Researcher: The target is a KaiC-like domain-containing protein from Methanomicrobiaceae.

Target sequence: MASIDEILAGGDAGLVVLAETSAEVFQDCTPDLVRKLTEKEYNVVIITINNPSTILKKSYIKSGIDVEKVFFIDSITKYALGGLPEDKDESMYFINQPGSLTDIGIELNKSFARLGGQKVCVIIDSINTMLIYTPSQTLIKFIHFLSNKLRLLHYLGVYICINGSIDPLLTNQLKSLSDEFIKL

Starting minibinder: NPPLSAEENLEIIETLLEMYRFFKRMAEEDAAAGDEEGQASSERFVASLERAIRAYFRRYLRELRRQ

The two are predicted to dock like this:
């Protein structure tokens, strides 16, 4: 089983990784992943459903992450607040509701156009929380579509899931769509 | 933020069309396999894509007229 360090050392782009974490380490593993990616010159586009992007960015700054390379597709803040946060900035792109795969696709396209010619990693944080708002069969098909797009663009994809909180059958489907399966 | 240019709207429409074609194919495969639930799920997402395509096409036309 490869590690994220081994995948990044290989220098390969156009890979899609299913990354399993535990509930105990979930809050800590994403900043470490983002740090490692930015140190390898990736621009990181994070689709976040777990935490508001303003909270995540403050945490990343505090952790010393090169946040100039980090961009957020924030699917939860507008839904939770009914509006935009006061401390938003240009790295944050807000979707009206967490279940809108259409809006996620649109914001991803805009990011790909803006970051063209550069190293890009898309992070889904997390599959578990997307399943709260999106039927599993629709989500699997969207992940299939996104994975093919990332491979063709030579981008890296990292889909985060929490161990034991997803139907094993669904986990197996996600593994079959992925090039690598790792534990964070 | 300024409104998207006509070209930017068109790029979004192209992305939405890519998703539309993909999910239409998935719905057809589900139907052929007798998976009525999977087919219905894909068709609901296709409907949302059609609505978005129409909306962005109207924006595209509006931006062309402003040029």
């Amino acid at each position: 089983m490869a590690s994220i360090d081994e995948i990044l050392a290989g220098g390969d782009a156009g890979l899609v990784v299913l990354a399993e974490t535990s509930a105990e380490v979930f809050q800590d593993c994403t900043p470490d992943l983002v740090r490692k990616l930015t140190e390898k010159e990736y621009n990181v586009v994070i689709i976040t459903i777990n935490n508001p992007s303003t909270i995540l960015k403050k945490s990343y700054i505090k952790s010393g992450i090169d946040v100039e390379k980090v961009f957020f597709i924030d699917s939860i803040t507008k839904y939770a607040l009914g509006g935009l946060p006061e401390d938003k900035d240009e790295s944050m792109y807000f979707i009206n509701q967490p279940g809108s795969l259409t809006d996620i696709g649109i914001e991803l396209n805009k990011s790909f156009a803006r970051l063209g010619g550069q190293k890009v990693c898309v992070i889904i944080d997390s599959i578990n929380t997307m399943l709260i708002y999106t039927p599993s069969q629709t989500l699997i098909k969207f992940i299939h579509f996104l994975s093919n797009k990332l491979r063709l663009l030579h981008y890296l994809g990292v889909y985060i899931c929490i161990n034991g909180s997803i139907d094993p059958l669904l986990t197996n489907q996600l593994k079959s769509l992925s090039d690598e399966f790792i534990k964070l | 933020n300024p409104p998207l240019s006509a070209e930017e709207n068109l790029e979004i429409i192209e992305t939405l069309l890519e998703m539309y074609r993909f999910f239409k194919r998935m719905a057809e495969e589900d139907a052929a396999a007798g998976d009525e639930e999977g087919q219905a799920s894909s068709e609901r997402f296709v409907a949302s894509l059609e609505r978005a395509i129409r909306a962005y096409f109207r924006r595209y036309l509006r931006e062309l007229r402003r040029q």

Modeller: All structures and binding outcomes here are computed predictions, not measurements.

Researcher: Does the Glu18Asp, Met19Glu mutant gain or lose affinity?

Modeller: It loses a great deal of predicted affinity. On the binder's first helix, Asp18 stays against the target's Phe145 but lacks Glu18's salt bridge to target Lys149. Met19 lay against target Gly105, Phe142 and Phe145, whereas Glu19 keeps only Phe145. A shortened acid and a charge in a greasy patch could both hurt.

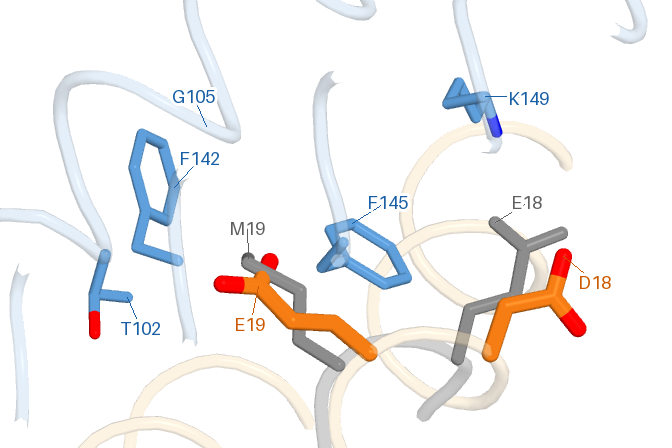
Met19Glu and Glu18Asp near Gly105, Phe142, Phe145 and Lys149, with old side chains gray, new ones orange and target residues blue. Each close-up shows one of several predicted models, with close polar atoms joined by dashes; only those that persist from model to model count as bonds in the text.

Researcher: Would Glu11Trp with Gly38Glu be worth keeping?

Modeller: No, predicted binding declines steeply. Glu11 only grazed the target's Asn109 and Ala113, while Trp11 rests on them and Phe112. On the binder's second helix, Glu38 meets target Gln137, but Gly38's backbone hydrogen bond to Lys141 disappears. Binder Met19 also leaves Gly105, so the added bulk may disturb the fit.

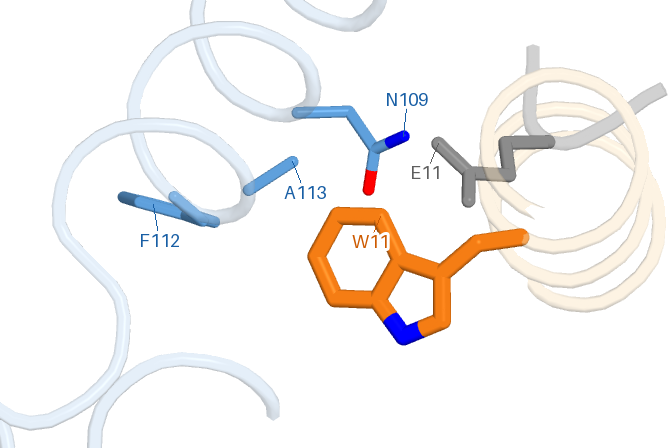
Glu11Trp beside target Asn109, Phe112 and Ala113.

Researcher: Should I expect Met26Tyr, Ser42Asp, Phe45Asn and Leu49Thr to boost binding?

Modeller: No, expect a large decline. New polar bonds link Tyr26 to the target's His144, Asp42 to Lys141 and Thr49 to Thr102. But Asn45 hardly reaches target Leu101, Thr102 and Thr138, which Phe45 covered. Binder Phe23 also loses Lys141 and Phe142, and Gly38 loses its hydrogen bond. The polar gains probably cannot repay the lost nonpolar burial.

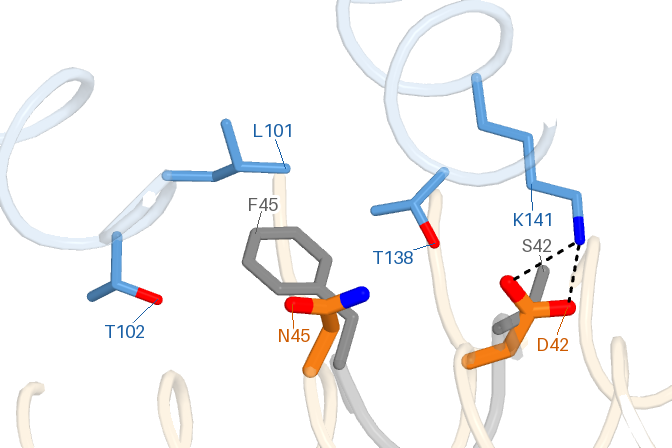
Phe45Asn and Ser42Asp with target Leu101, Thr102, Thr138 and Lys141.

Researcher: Does affinity rise or fall with Leu16Gln, Phe22Glu, Asp30Asn and Ser41His?

Modeller: It is predicted to fall sharply, and the binder has no reliable placement. In the baseline, Leu16 touches the target's Ile106, Phe22 lies on His144 and Phe145, Asp30 pairs with Lys141, and Ser41 hydrogen-bonds to Thr138. Making hydrophobic anchors polar and removing a charge could each contribute.

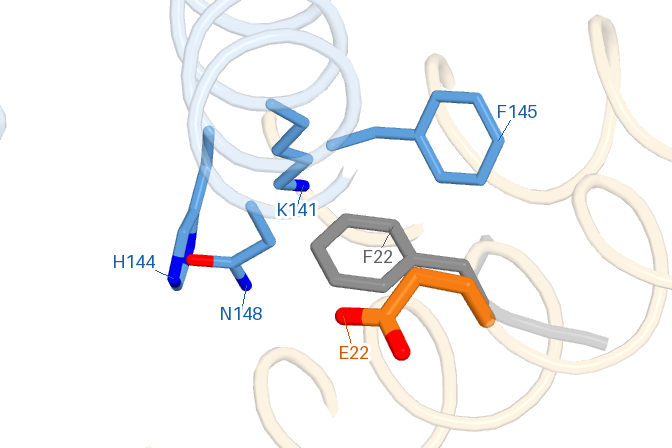
Phe22Glu, overlaid on the baseline pose, near target His144 and Phe145.

Researcher: Would Phe23Tyr and Asp30Met be worth adopting?

Modeller: No, modelled binding is far weaker, and the pose is uncertain. Phe23 sits against the target's Lys141 and Phe142, where an extra hydroxyl may be hard to accommodate. Methionine cannot reproduce Asp30's salt bridge to Lys141. Either could be responsible.

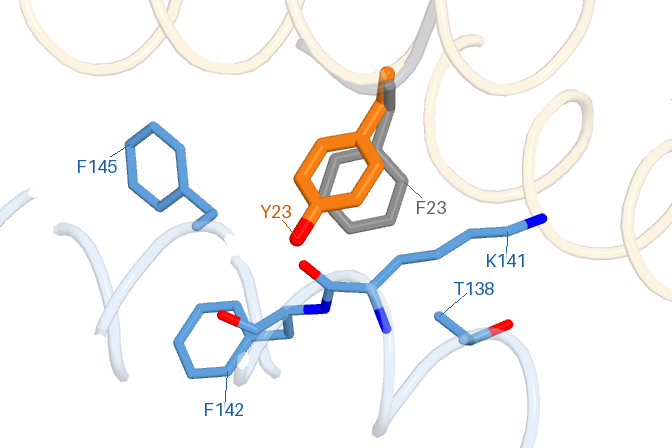
Phe23Tyr, overlaid on the baseline pose, near target Lys141 and Phe142.

Researcher: Should I expect a boost from Ser42Ala?

Modeller: Yes, a boost is predicted, and this becomes the baseline. Ser42, on the second helix, hydrogen-bonded to the target's Lys141, and Ala42 simply nestles against it. Alanine favors helices and suits lysine's hydrocarbon stem, which may outweigh a hydrogen bond that competes with water.

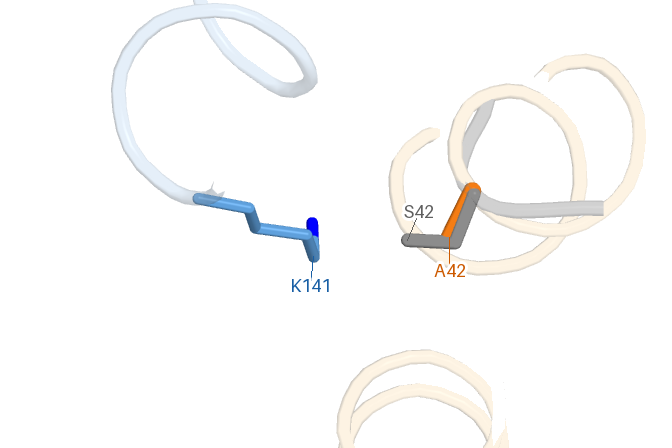
Ser42Ala beside target Lys141.

Researcher: Does Met19Leu gain or lose affinity?

Modeller: It loses heavily in the prediction. Leu19 keeps the target's Phe142 and Phe145 but gives up Met19's contact with Gly105, and binder Leu49 leaves Thr102. The shorter, branched side chain may underfill the space in this baseline.

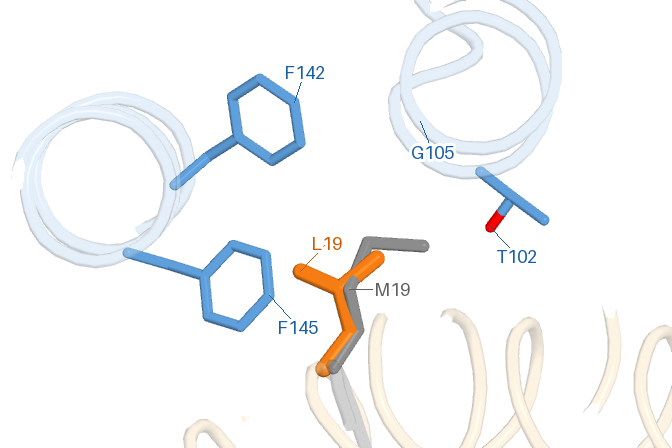
Met19Leu with target Thr102, Gly105, Phe142 and Phe145.

Researcher: Would Met19Leu be worth keeping alongside Glu36Arg?

Modeller: No, predicted binding declines, though less steeply. Leu19 again holds the target's phenylalanines and misses Gly105. Neither glutamate nor arginine at binder position 36 steadily touches the target, so its contacts do not explain the milder loss.

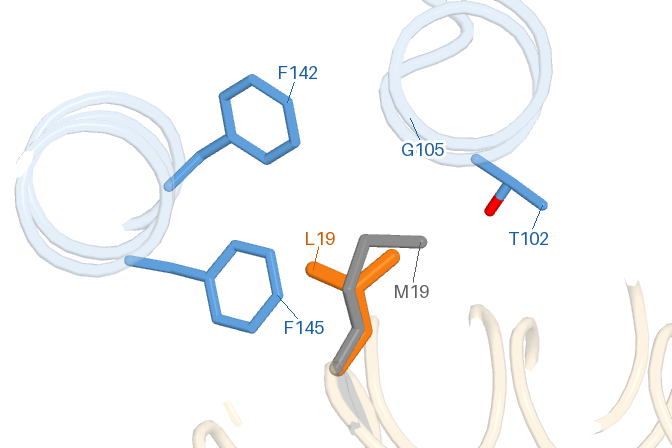
Met19Leu near target Gly105, Phe142 and Phe145.

Researcher: Should Thr15Glu with Glu18Tyr boost binding?

Modeller: No, expect a decline. Glu15 still touches the target's Asn109 but lacks Thr15's hydrogen bond to it. It takes over the Lys149 salt bridge from position 18, while Tyr18 stays on Phe145. Binder Ser48 gains a hydrogen bond to Thr102, yet the rearranged network seems a poorer trade.

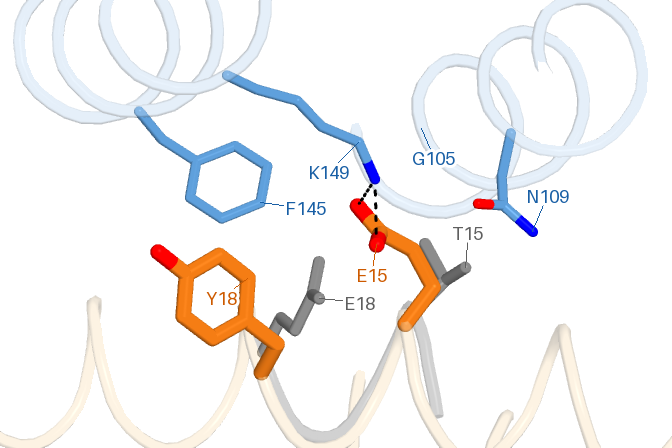
Thr15Glu and Glu18Tyr with target Asn109, Phe145 and Lys149.

Researcher: Tell me whether Gly38Tyr gains or loses affinity.

Modeller: It loses predicted affinity. In this baseline, Gly38's backbone hydrogen-bonds to the target's Gln137. Tyr38 leans on that residue instead, and binder Ser48 again bonds to Thr102. As with glutamate earlier, a large side chain here may obstruct the backbone's close approach.

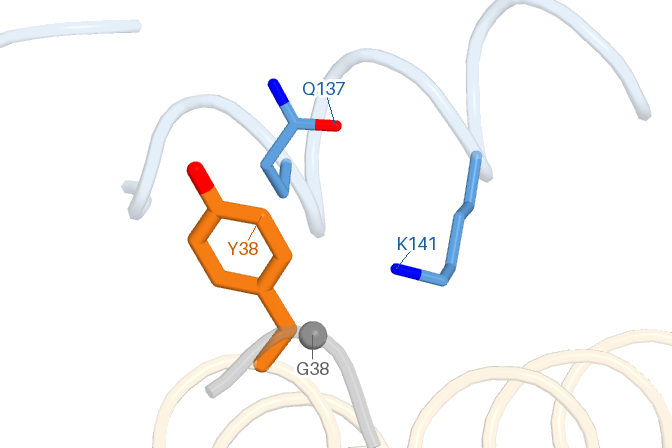
Gly38Tyr near target Gln137 and Lys141.

Researcher: Would Glu18Asp, Met19Leu, Asp30Glu and Phe45Lys be worth adopting?

Modeller: No, computed binding drops sharply, with no dependable pose. These mutations alter the reach of the acids paired with the target's Lys149 and Lys141, and shorten the side chain touching Gly105. They also put a charge where Phe45 covered Leu101, Thr102 and Thr138. The blame cannot be apportioned.

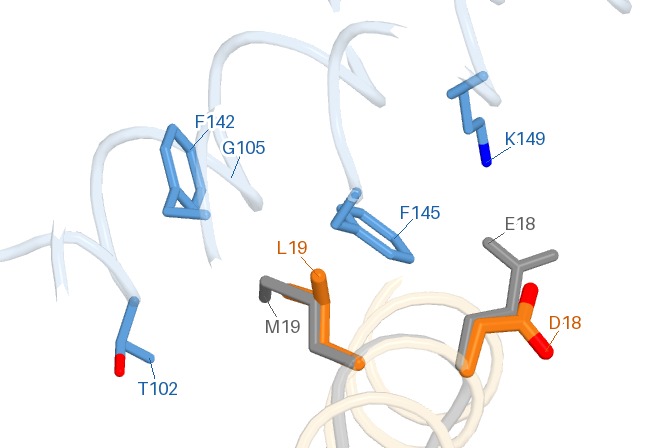
Met19Leu and Glu18Asp, overlaid on the baseline pose, near target Gly105, Phe145 and Lys149.

Researcher: Should I expect Ile13Val with Ser48Thr to help?

Modeller: Yes, a boost is predicted, and both enter the baseline. Binder position 13 has no steady target contact before or after, and Thr48, like Ser48, only brushes the target's Thr102. Binder Leu16 now reaches Thr102, suggesting a subtle repositioning, but the mutated residues' own contacts do not explain the gain.

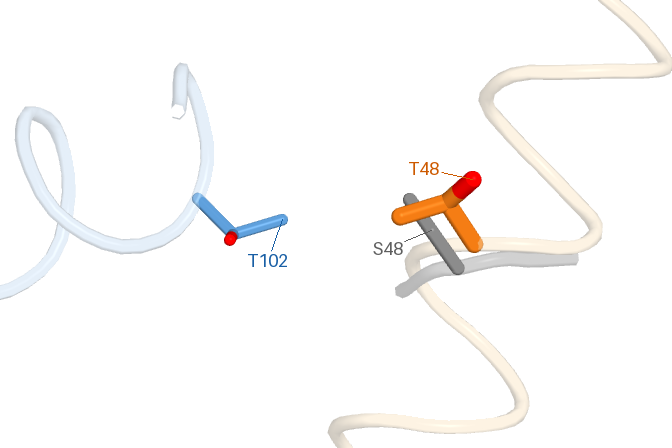
Ser48Thr beside target Thr102.

Researcher: Does affinity go up or down with Thr15His, Glu18Ser, Met19Trp and Phe22Val?

Modeller: Far down in the prediction, and the docking is unreliable. Thr15 bonded to the target's Asn109 and Glu18 to Lys149, while Met19, now without Gly105, joined Phe22 around Phe145. Serine cannot form the salt bridge, tryptophan may crowd the site, and valine offers less surface than phenylalanine.

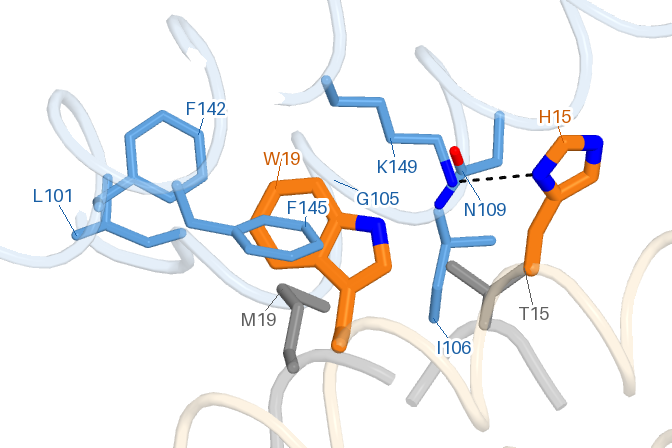
Met19Trp and Thr15His near target Asn109, Phe142 and Phe145.

Researcher: Would Leu16Ile, Met19Val, Phe22Tyr and Phe23Asp be worth keeping?

Modeller: No, predicted binding is much poorer, and no trustworthy pose emerges. The original residues form a hydrophobic stripe facing the target's Thr102, Ile106, Lys141, Phe142, His144 and Phe145. Aspartate brings charge into it, and isoleucine and valine suit helices less well than the residues they replace. Any of these could matter.

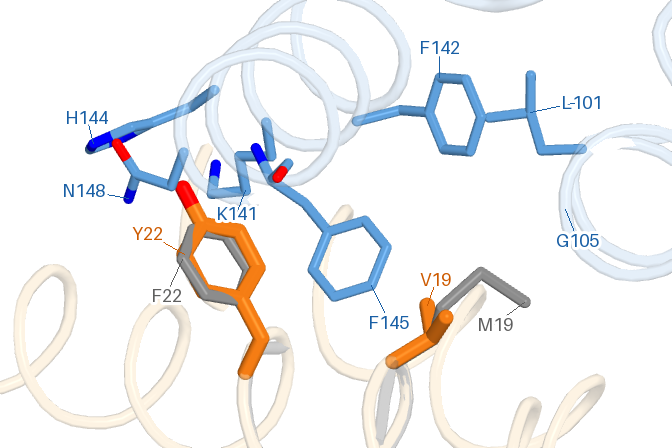
Phe22Tyr and Met19Val, overlaid on the baseline pose, near target Phe142, His144 and Phe145.

Researcher: Should I expect a boost from Thr15Ser, Met19Leu, Glu37Asp and Glu50Arg?

Modeller: No, expect a large decline, with the binder's position in doubt. Glu37 only skimmed the target's Gln137, and Glu50 had no steady contact. Suspicion therefore falls on shortening both Thr15, against Asn109, and Met19, against Phe142 and Phe145, which may leave a gap.

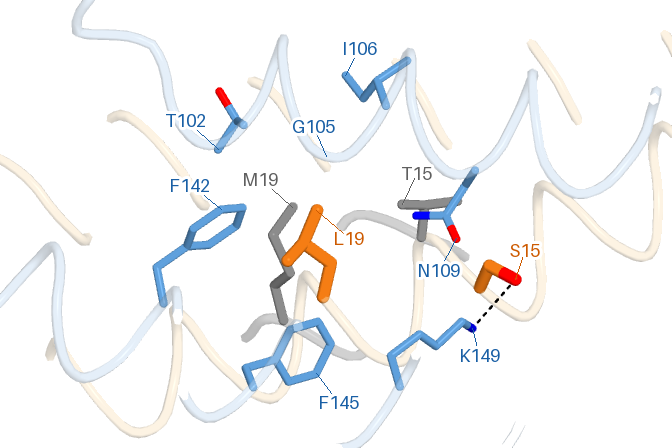
Met19Leu and Thr15Ser near target Asn109, Phe142 and Phe145.

Researcher: Does the Thr15Phe, Leu17Arg, Met19Leu, Tyr20Arg mutant gain or lose affinity?

Modeller: It gains predicted affinity and becomes the baseline. Phe15 gives up threonine's hydrogen bond to the target's Asn109 but spreads across Gly105, Ile106, Asn109 and Phe145. Leu19 retains Phe142 and Phe145, and positions 17 and 20 still have no steady target contact. Binder Phe23 gains Thr138, while Leu16 and Phe45 lose Thr102. Phe15 may fill space that leucine left empty in earlier mutants, though no mutant isolates its effect.

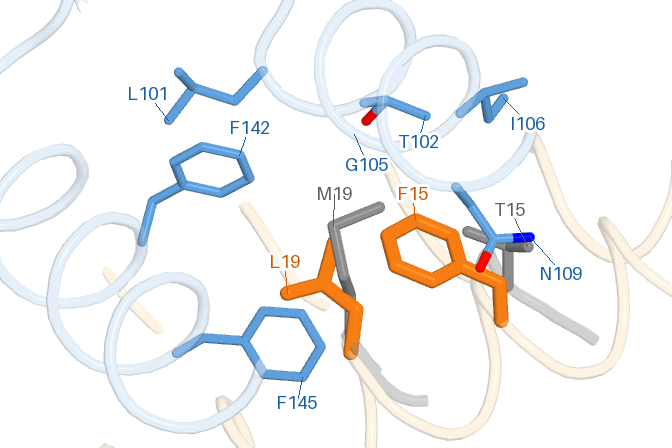
Thr15Phe and Met19Leu with target Gly105, Ile106, Asn109, Phe142 and Phe145.

Researcher: If Phe22Trp were adopted, would it be worth keeping?

Modeller: Not especially; predicted binding barely changes, so Phe22 stays. Trp22 preserves the contacts with the target's His144 and Phe145 and adds a hydrogen bond to the Lys141 backbone. The site seems to tolerate a larger ring without rewarding it.

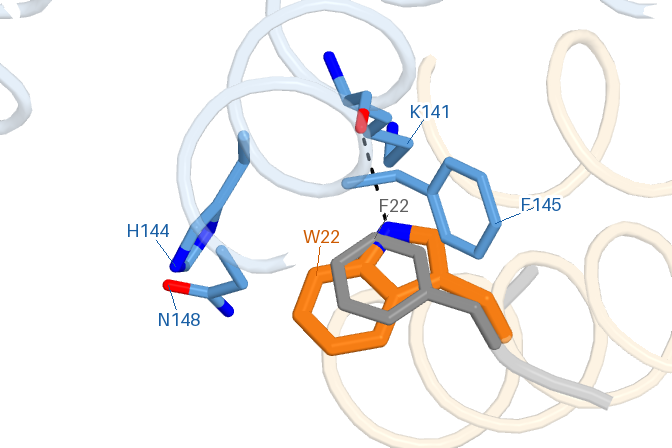
Phe22Trp with target Lys141, His144 and Phe145.

Researcher: Which design is best overall?

Modeller: The one carrying Ile13Val, Thr15Phe, Leu17Arg, Met19Leu, Tyr20Arg, Ser42Ala and Ser48Thr. It is predicted to bind far better than the starting design, with a confidently modelled interface.

Final sequence: NPPLSAEENLEIVEFLRELRRFFKRMAEEDAAAGDEEGQASAERFVATLERAIRAYFRRYLRELRRQ

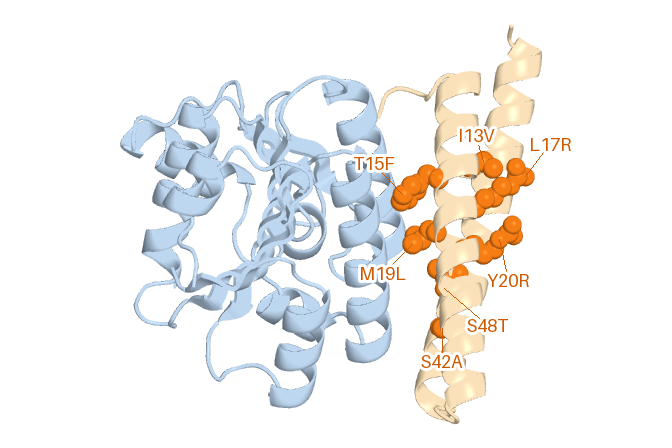
The final complex, with the target pale blue, the binder pale orange and side chains that differ from the start as orange spheres.

Researcher: What does this target want from a binder?

Modeller: The predictions favor a continuous hydrophobic face against its helices. On the binder's first helix, Ile12 and Leu16 meet target Ile106, Phe15 spans Gly105 to Phe145, and Leu19 and Phe23 cover Phe142. An aromatic residue at 22 lies on His144 and Phe145. From the second helix, Phe45 covers target Leu101 and Thr138, Leu49 meets Thr102, and Tyr56 meets Ile106.

Around that face, they favor binder Glu18 and Asp30 pairing with target Lys149 and Lys141, and Ser41 bonding to Thr138. Met26 and a small Ala42 rest against Lys141, and position 38 does best as glycine among the residues tried.

They disfavor polar or charged replacements within the hydrophobic face, even when new hydrogen bonds form, although that evidence comes from combined mutations. They also disfavor bulk at 38 and shortening Met19 on its own: leucine there is part of a predicted gain only in the mutant that also brings Phe15.